# Swaps in a minibinder against an Enterobacterales tetratricopeptide repeat protein

A phenylalanine on a loop, next to a glutamate, is the landmark of this site on a tetratricopeptide repeat protein from Enterobacterales. The helices around it present leucines and an isoleucine among polar and charged side chains.

Target sequence: MLYKNGLLKDARCDKIMDLLNSSAQKDFELAYLNIGNLYSTGECVNRDMHEAVIWWEKASIKNNGQAEFNLAGAYMRGDGVFPDSGMADIYLKKSCSHGYAGACDLLKNNIHY

Starting minibinder, 67 residues: MERSRRARRDAEEQIAALEEELEENDVSSEEAREVIRRFRRRIESGSPDELGELSLRFAIEIAEFLV

Structure prediction before any mutation:
Amino acid sequence: MLYKNGLLKDARCDKIMDLLNSSAQKDFELAYLNIGNLYSTGECVNRDMHEAVIWWEKASIKNNGQAEFNLAGAYMRGDGVFPDSGMADIYLKKSCSHGYAGACDLLKNNIHY
Amino acid sequence: MERSRRARRDAEEQIAALEEELEENDVSSEEAREVIRRFRRRIESGSPDELGELSLRFAIEIAEFLV
Repeated sequence: MLYKNGLLKDARCDKIMDLLNSSAQKDFELAYLNIGNLYSTGECVNRDMHEAVIWWEKASIKNNGQAEFNLAGAYMRGDGVFPDSGMADIYLKKSCSHGYAGACDLLKNNIHY
Repeated sequence: MERSRRARRDAEEQIAALEEELEENDVSSEEAREVIRRFRRRIESGSPDELGELSLRFAIEIAEFLV
């Protein structure tokens, strides 16, 4: 075997990021969402909520409701952004209008920001 | 409903792009084709809220054929 387990894991993460970045270059919204998600968890990259917010904003430009739900949470907690309940409310409403059922359920059940 | 169809179409286009990546790296195994067929079926039958996770899982599985 010409590699260690750590080197194989690094090669896999490198390929995953290459595939996602290639999809992002084609402007696919799910690639933007998933790069943001990787930064939010620190899988394959160092965790960085500021980067996660940047990538989720790209998905939000494509009206991705899950990314907008994630952005609402980031603004509510001040995670990667300065906390801003007004921005959180804006993104939660966008998330629902763009088809993310979780956001609509929060709004429908009188869960307020 | 319109957002659901657009998100599914984007997922299908990502699958097609990953198929092209496999072809460019001379990966034509039946195992890789079965992974692609499995994810296409799951995208069609899954809820719109699952598409992000499915898309990421797909990229992870395809990456194993390319390393």

All structures here were computed, and every verdict on binding came from a prediction about the interface rather than a measurement.

At the start, binder helix 1 ran past the target's His98, Glu29, Phe28 and Leu19, while helix 3 reached from the target's Tyr100 across Asn34 to Ile16 and Arg12. Each mutant was made from the incumbent, the best design so far, and compared with it. Swaps always refer to the binder.

## 1. Leu56Lys

Leu56Lys caused a large predicted loss. The helix 3 leucine had rested against the target's Asn34, and the lysine mutant could not be placed reliably. A charge may be hard to accommodate there.

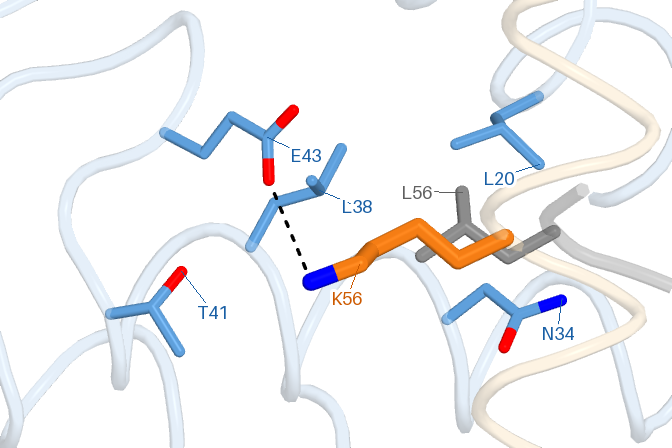
Leu56Lys near the target's Asn34 and Leu38, with the old side chain gray, the new one orange and target residues blue. In every panel, a dashed line is a polar contact in that particular model; the discussion ignores those that don't recur across predictions.

## 2. Asp10Glu/Leu56Gln/Ile60Tyr

Asp10Glu/Leu56Gln/Ile60Tyr scored below the incumbent. It kept a negative charge at position 10, which had been near the target's Glu29, and replaced the aliphatic side chains lying on target Asn34 and Ile16. No dependable complex emerged, and no single swap can be blamed.

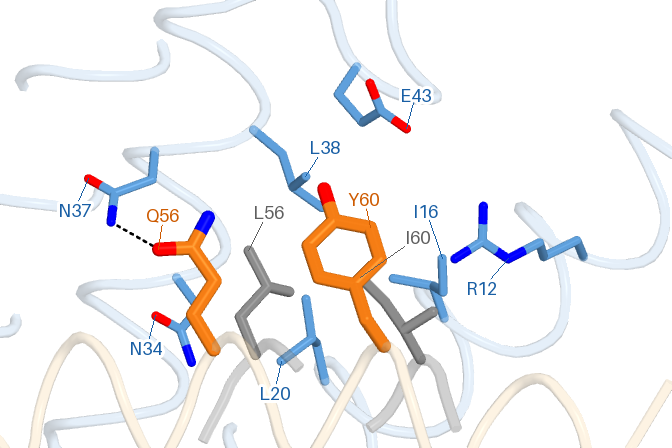
Ile60Tyr and Leu56Gln with the target's Ile16, Asn34 and Leu38.

## 3. Arg3Thr/Glu21Trp/Glu64Trp

With Arg3Thr/Glu21Trp/Glu64Trp, computed binding went down sharply. Binder Arg3 had touched target Asn63 and His98, binder Glu21 had lain on target Leu19, and binder Glu64 had formed a salt bridge with target Arg12. Tryptophan cannot supply that charge pairing, although the mutant's placement was too uncertain to establish a cause.

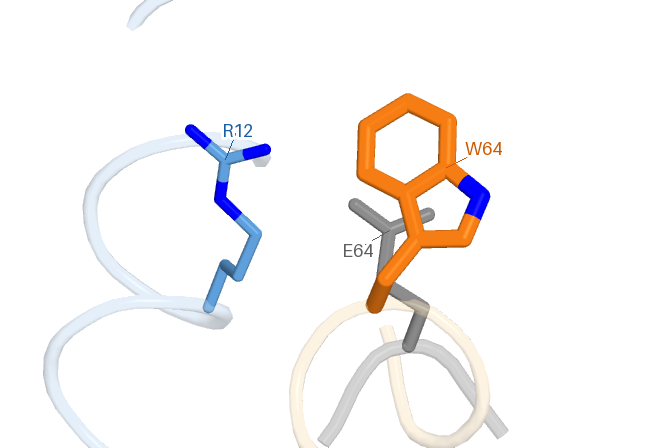
Glu64Trp beside the target's Arg12, with the mutant overlaid on the earlier design's pose.

## 4. Gln14Leu

Gln14Leu was predicted to bind more weakly. The helix 1 glutamine had leaned on the target's Phe28. Leucine might seem a natural partner for that ring, but the mutant had no trustworthy binding geometry, leaving the loss unexplained.

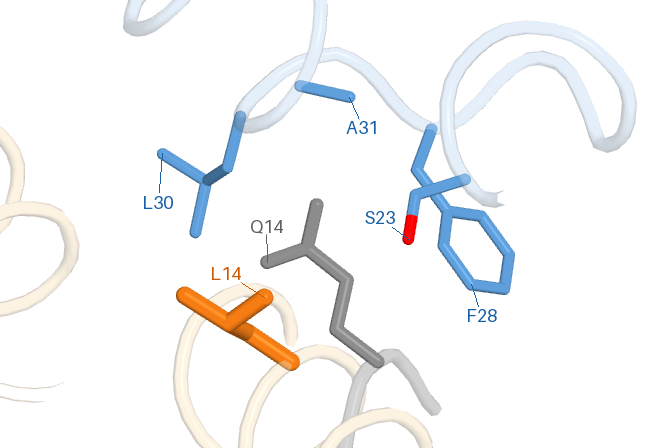
Gln14Leu among the target's Ser23, Phe28 and Leu30.

## 5. Val67Arg

Val67Arg underperformed in silico. The binder's terminal valine had sat against the target's Lys15, which the arginine only grazed. Positive charge is plausibly unwelcome beside the target's Lys15 and Arg12.

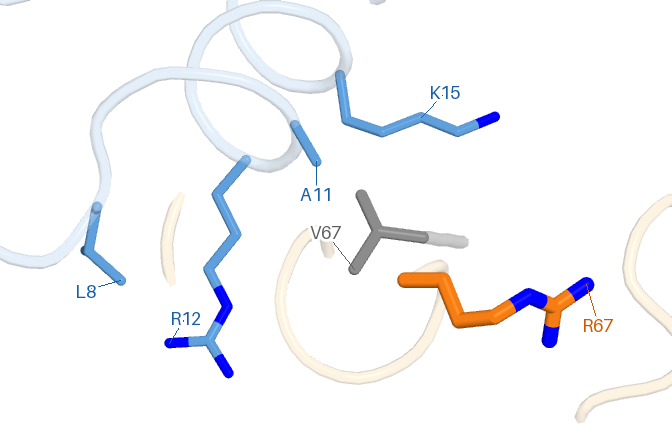
Val67Arg near the target's Ala11, Arg12 and Lys15.

## 6. Asp10Asn/Glu21Tyr

Asp10Asn/Glu21Tyr brought a predicted loss. These helix 1 swaps removed a like charge near the target's Glu29 and replaced the glutamate on target Leu19 with a ring. The model did not settle on a reliable complex, so their separate effects remained unclear.

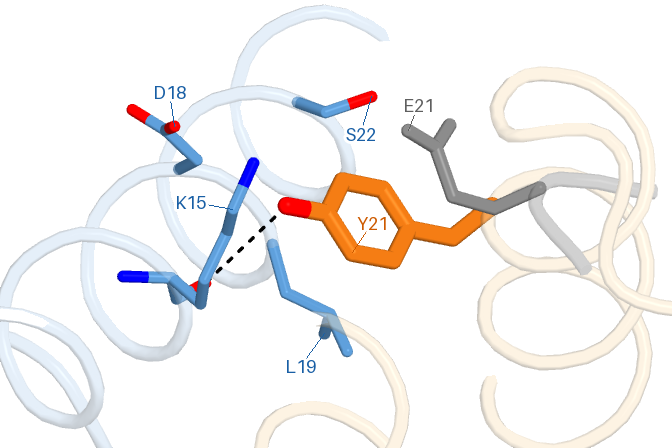
Glu21Tyr with the target's Lys15, Leu19 and Ser22.

## 7. Ala17Ile/Ile60Leu

Computed binding went down with Ala17Ile/Ile60Leu. Position 17 traded the target's Lys26 for Ser23, while position 60 stayed on target Ile16. New contacts appeared, including a hydrogen bond from binder Gln14 to target Ser23, but helix 3 gave up some packing against target Leu30, Lys15 and Leu19. The altered shapes may have shifted how the binder sat.

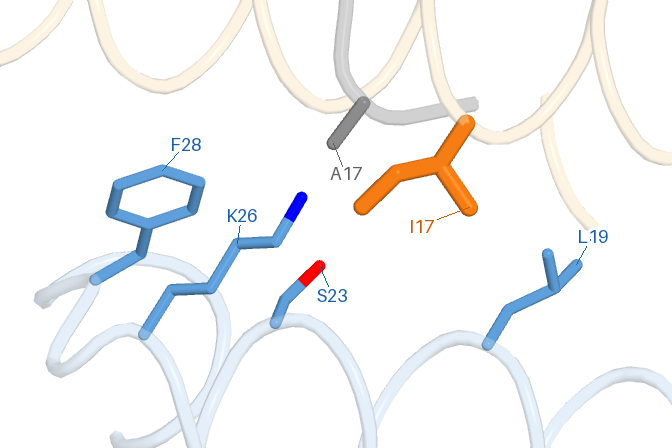
Ala17Ile near the target's Ser23, Lys26 and Phe28.

## 8. Arg6Tyr/Ile60Asn

Arg6Tyr/Ile60Asn scored below the incumbent, still the starting design. Tyrosine, like arginine, merely brushed the target's Glu29 and Lys62. Binder Asn60 kept contact with target Ile16 and hydrogen-bonded to target Arg12, and binder Asp49 gained a bond to the backbone of target Ala101. The extra hydrogen bonds perhaps failed to repay the cost of removing water from polar groups.

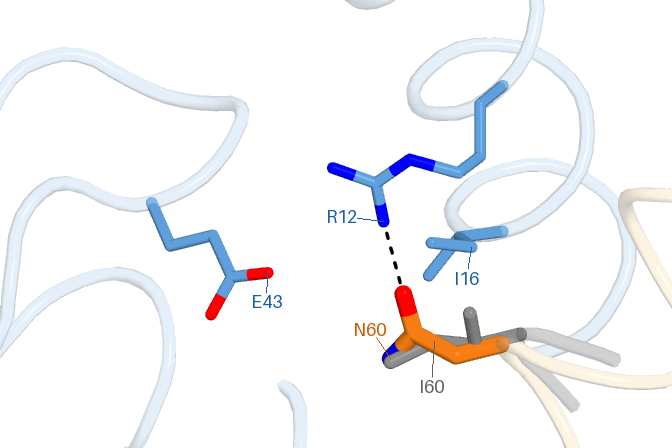
Ile60Asn with the target's Arg12, Ile16 and Glu43.

## 9. Arg3Asn

Arg3Asn scored above the incumbent and replaced it. Near the start of helix 1, arginine had touched the target's Asn63 and His98, whereas the shorter, neutral asparagine touched only His98. The contacts do not account for the gain.

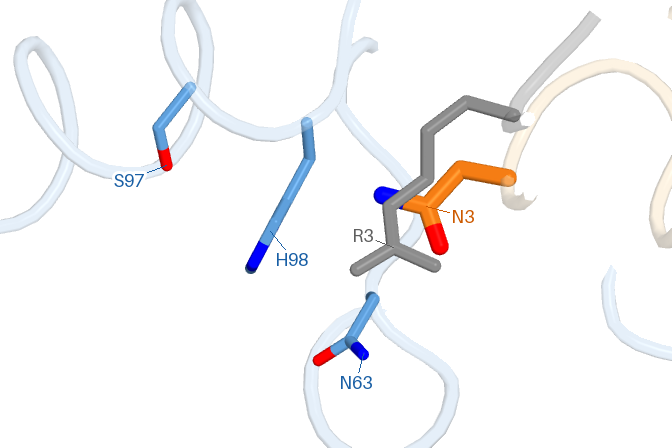
Arg3Asn near the target's Asn63, Ser97 and His98.

## 10. Ala17Tyr

Ala17Tyr was predicted to bind more tightly and was carried forward. In the incumbent, this helix 1 alanine scarcely reached the target's Lys26. Tyrosine lay against target Ser22, Lys26 and Phe28 and hydrogen-bonded to Ser22, suggesting that a ring with a polar tip suited this mixed surface. Binder Arg6 and Asp10 also gained hydrogen bonds to the target backbone.

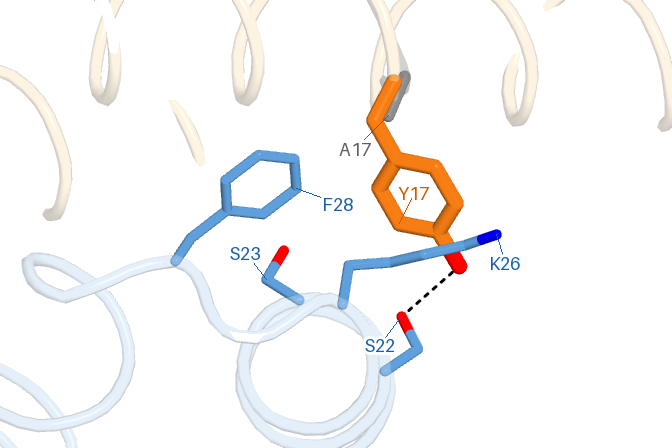
Ala17Tyr among the target's Ser22, Lys26 and Phe28.

## 11. Ile60Tyr/Leu66Asp

Ile60Tyr/Leu66Asp underperformed by a wide margin in silico. Tyrosine stayed on the target's Ile16 and hydrogen-bonded to its Glu43, while aspartate formed a salt bridge with its Lys15. However, binder Leu66 had covered target Lys15 and Leu19, and binder Val67 also lost its hold on that lysine. The polar contacts probably could not replace nonpolar packing at the end of helix 3, though neither swap was tested alone.

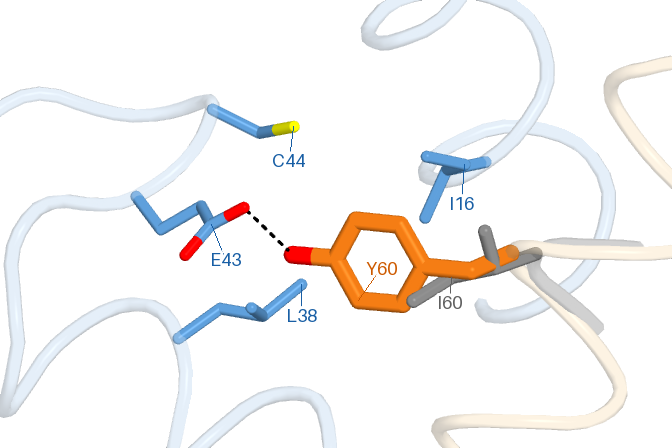
Ile60Tyr with the target's Ile16, Leu38 and Glu43.

## 12. Leu51Phe/Leu56Arg

Leu51Phe/Leu56Arg gave a predicted loss. Phenylalanine made fuller contact with the target's Leu30. Arginine kept target Asn34 and formed a salt bridge with target Glu43, but left target Leu38, and binder Asp10 lost a hydrogen bond to the target backbone. As with lysine earlier, a charged side chain may have been a poor substitute for leucine at position 56.

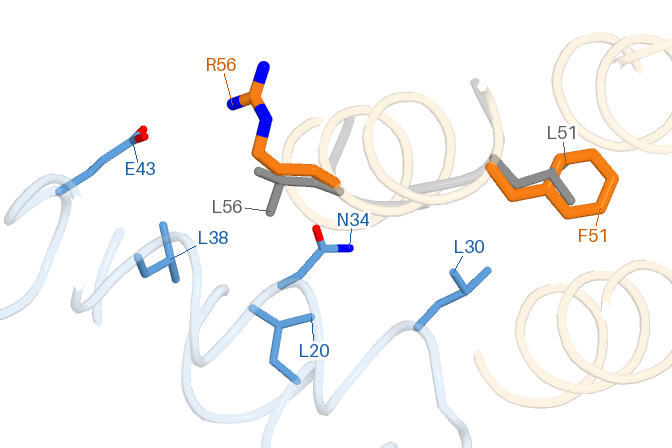
Leu56Arg and Leu51Phe near the target's Leu30, Asn34, Leu38 and Glu43.

## 13. Arg6Phe/Gly52Leu/Leu56Ile

Arg6Phe/Gly52Leu/Leu56Ile scored far below the incumbent. Binder Arg6 had paired with target Glu29, the binder's Gly52 backbone had hydrogen-bonded to target Asn34, and binder Leu56 had rested on target Asn34 and Leu38. Replacing glycine could crowd that close approach, but no credible arrangement was obtained to check this.

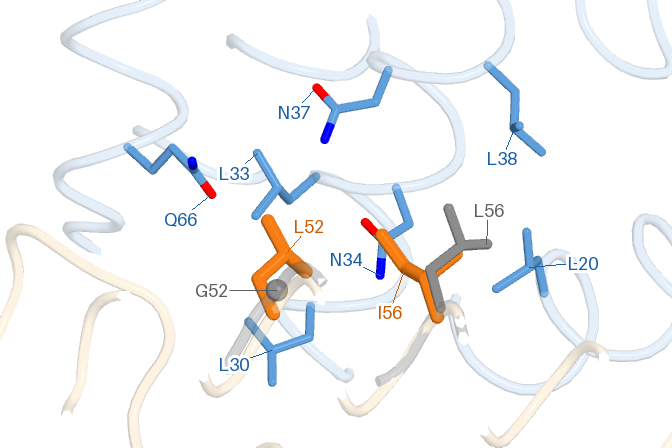
Gly52Leu and Leu56Ile near the target's Leu33, Asn34 and Leu38, with the mutant overlaid on the earlier design's pose.

## 14. Arg6Phe

Arg6Phe alone produced a large predicted loss. The helix 1 arginine had made a salt bridge with the target's Glu29 and hydrogen bonds to the target backbone at Lys62 and Asn63. Phenylalanine can do neither and found no lasting partner, and binder Tyr17 lost its bond to target Ser22. This swap could therefore explain the previous result without implicating the helix 3 swaps.

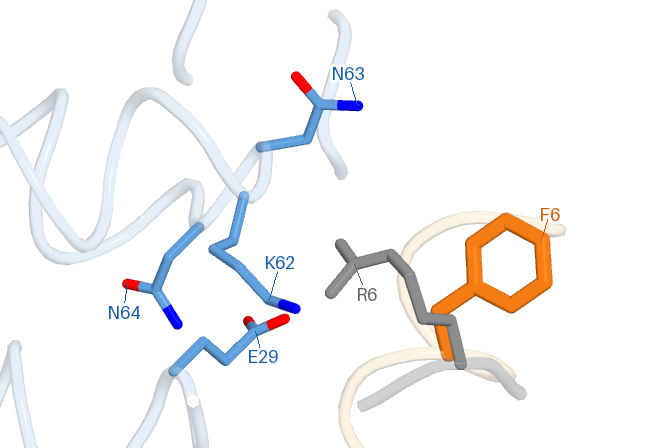
Arg6Phe with the target's Glu29, Lys62 and Asn63.

## 15. Glu13Asp/Ile60Lys

Computed binding went up with Glu13Asp/Ile60Lys, which became the incumbent. Aspartate touched the target's Phe28 as glutamate had. Lysine preserved the packing against target Ile16 and added a salt bridge to target Glu43. Its hydrocarbon stem and charged tip offer a likely explanation, although the swaps were not separated.

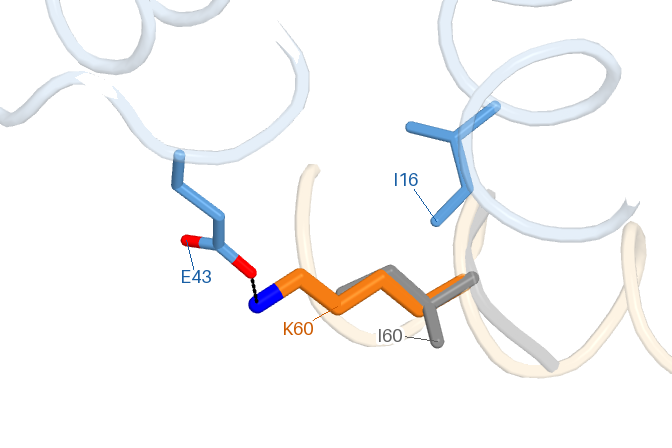
Ile60Lys beside the target's Ile16 and Glu43.

## 16. Asp10Lys/Gln14Phe/Ala59Val

Asp10Lys/Gln14Phe/Ala59Val outperformed the incumbent in silico, and all three swaps were kept. Lysine replaced a like charge near the target's Glu29 with a salt bridge and bonded to the backbone of target Lys62. It apparently took over from binder Arg6, which lost its polar contacts.

Phenylalanine gave up glutamine's hydrogen bond to target Ser23 but extended the packing from target Ser23 and Phe28 to Leu30. On helix 3, valine nestled against target Ile16, Leu19 and Leu20, a patch that alanine had hardly reached. Any of these swaps may have contributed.

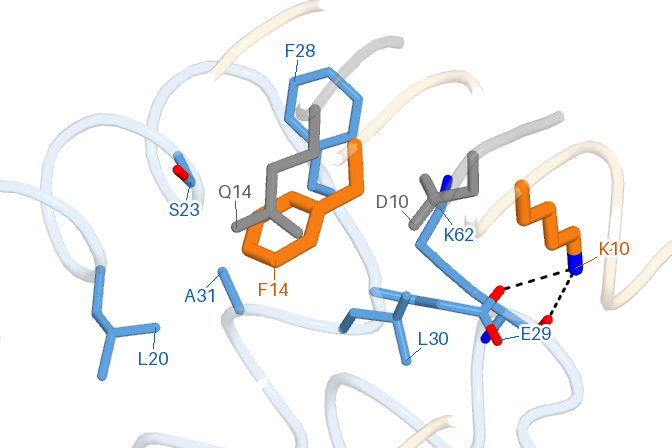
Gln14Phe and Asp10Lys among the target's Phe28, Glu29, Leu30 and Lys62.

## 17. Phe14Leu/Lys60Ile

Phe14Leu/Lys60Ile was predicted to bind more weakly. Leucine lost the target's Phe28 and only skimmed its Ser23 and Leu30. Isoleucine stayed on target Ile16 but could not pair with target Glu43. Despite some new packing elsewhere, binder Asn3 and Lys10 also lost hydrogen bonds to the target backbone. The ring, the salt bridge or both probably mattered.

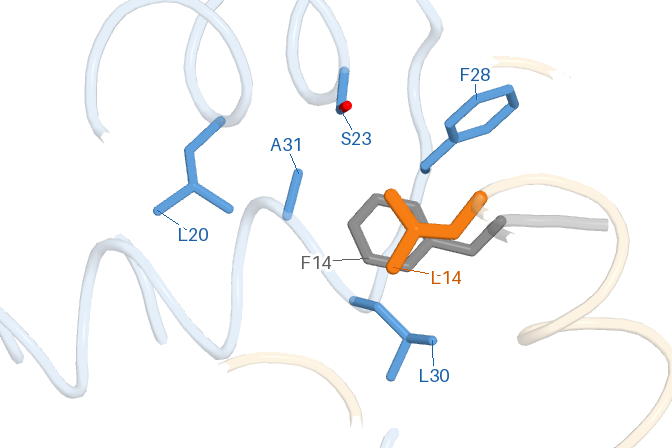
Phe14Leu near the target's Ser23, Phe28 and Leu30.

## 18. Phe14Leu/Asp49Glu/Ala63Pro

Computed binding fell steeply with Phe14Leu/Asp49Glu/Ala63Pro. Leucine retained the target's Phe28 and Leu30 but not Ser23, and glutamate reproduced aspartate's contacts around target Ala101. Proline added target Leu19 to alanine's contacts with Lys15 and Ile16, while binder Gly52 lost its bond to target Asn34. Proline lacks the backbone NH that a helix needs and may have distorted helix 3, though its effect was not isolated.

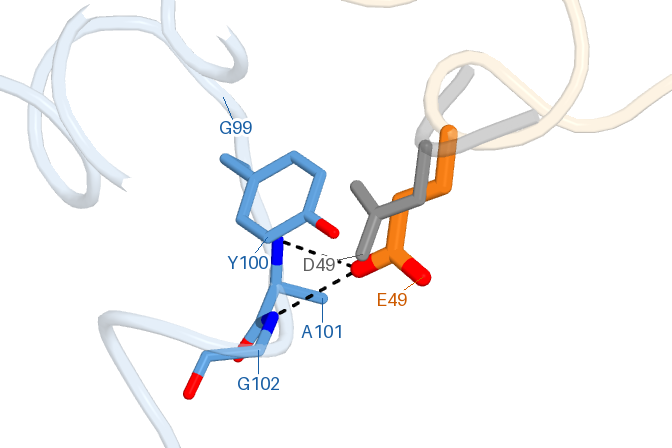
Asp49Glu with the target's Tyr100, Ala101 and Gly102.

## The best design

Mutant 16 was the best overall, a large predicted gain over the start with a confidently modelled interface. It carried Arg3Asn/Asp10Lys/Glu13Asp/Gln14Phe/Ala17Tyr/Ala59Val/Ile60Lys.

Final sequence: MENSRRARRKAEDFIAYLEEELEENDVSSEEAREVIRRFRRRIESGSPDELGELSLRFVKEIAEFLV

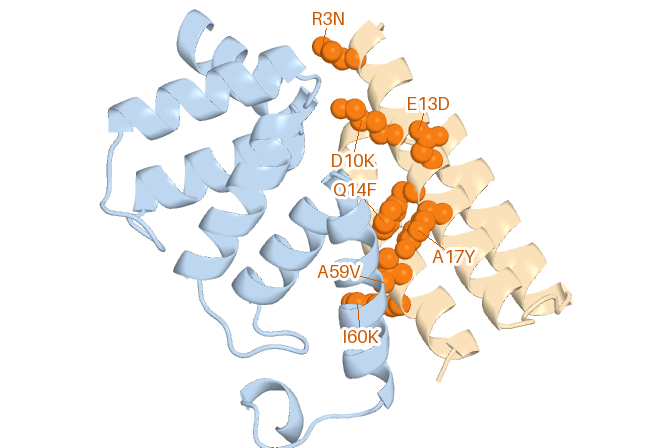
The whole final complex, with the target pale blue, the binder pale orange and side chains that differ from the start as orange spheres.

## What this target wants from a binder

On binder helix 1, the predictions favored aromatic rings around the target's Phe28: phenylalanine at position 14 and tyrosine at 17, where it also reached target Ser22. They favored asparagine at 3, beside target His98, and a positive partner for target Glu29, supplied from position 6 or 10. Only the gains at 3 and 17 were shown by single swaps.

On helix 3, the favored design put nonpolar side chains at 56, 59, 62, 63 and 66 along the target's Leu38, Leu20, Leu19 and Ile16. Binder Lys60 and Glu64 paired with target Glu43 and Arg12, respectively. Binder Gly52 and Ser55 hydrogen-bonded to target Asn34, and binder Asp49 to the target backbone at Ala101 and Gly102.

The predictions disfavored charge at binder position 56, arginine at 67, and removing the partner of target Glu29 without a replacement. Combined swaps also cast doubt on proline at 63 and aspartate at 66, and every mutant with leucine at 14 lost ground. New salt bridges accompanied predicted gains when the nonpolar packing was preserved, and predicted losses when it was given up.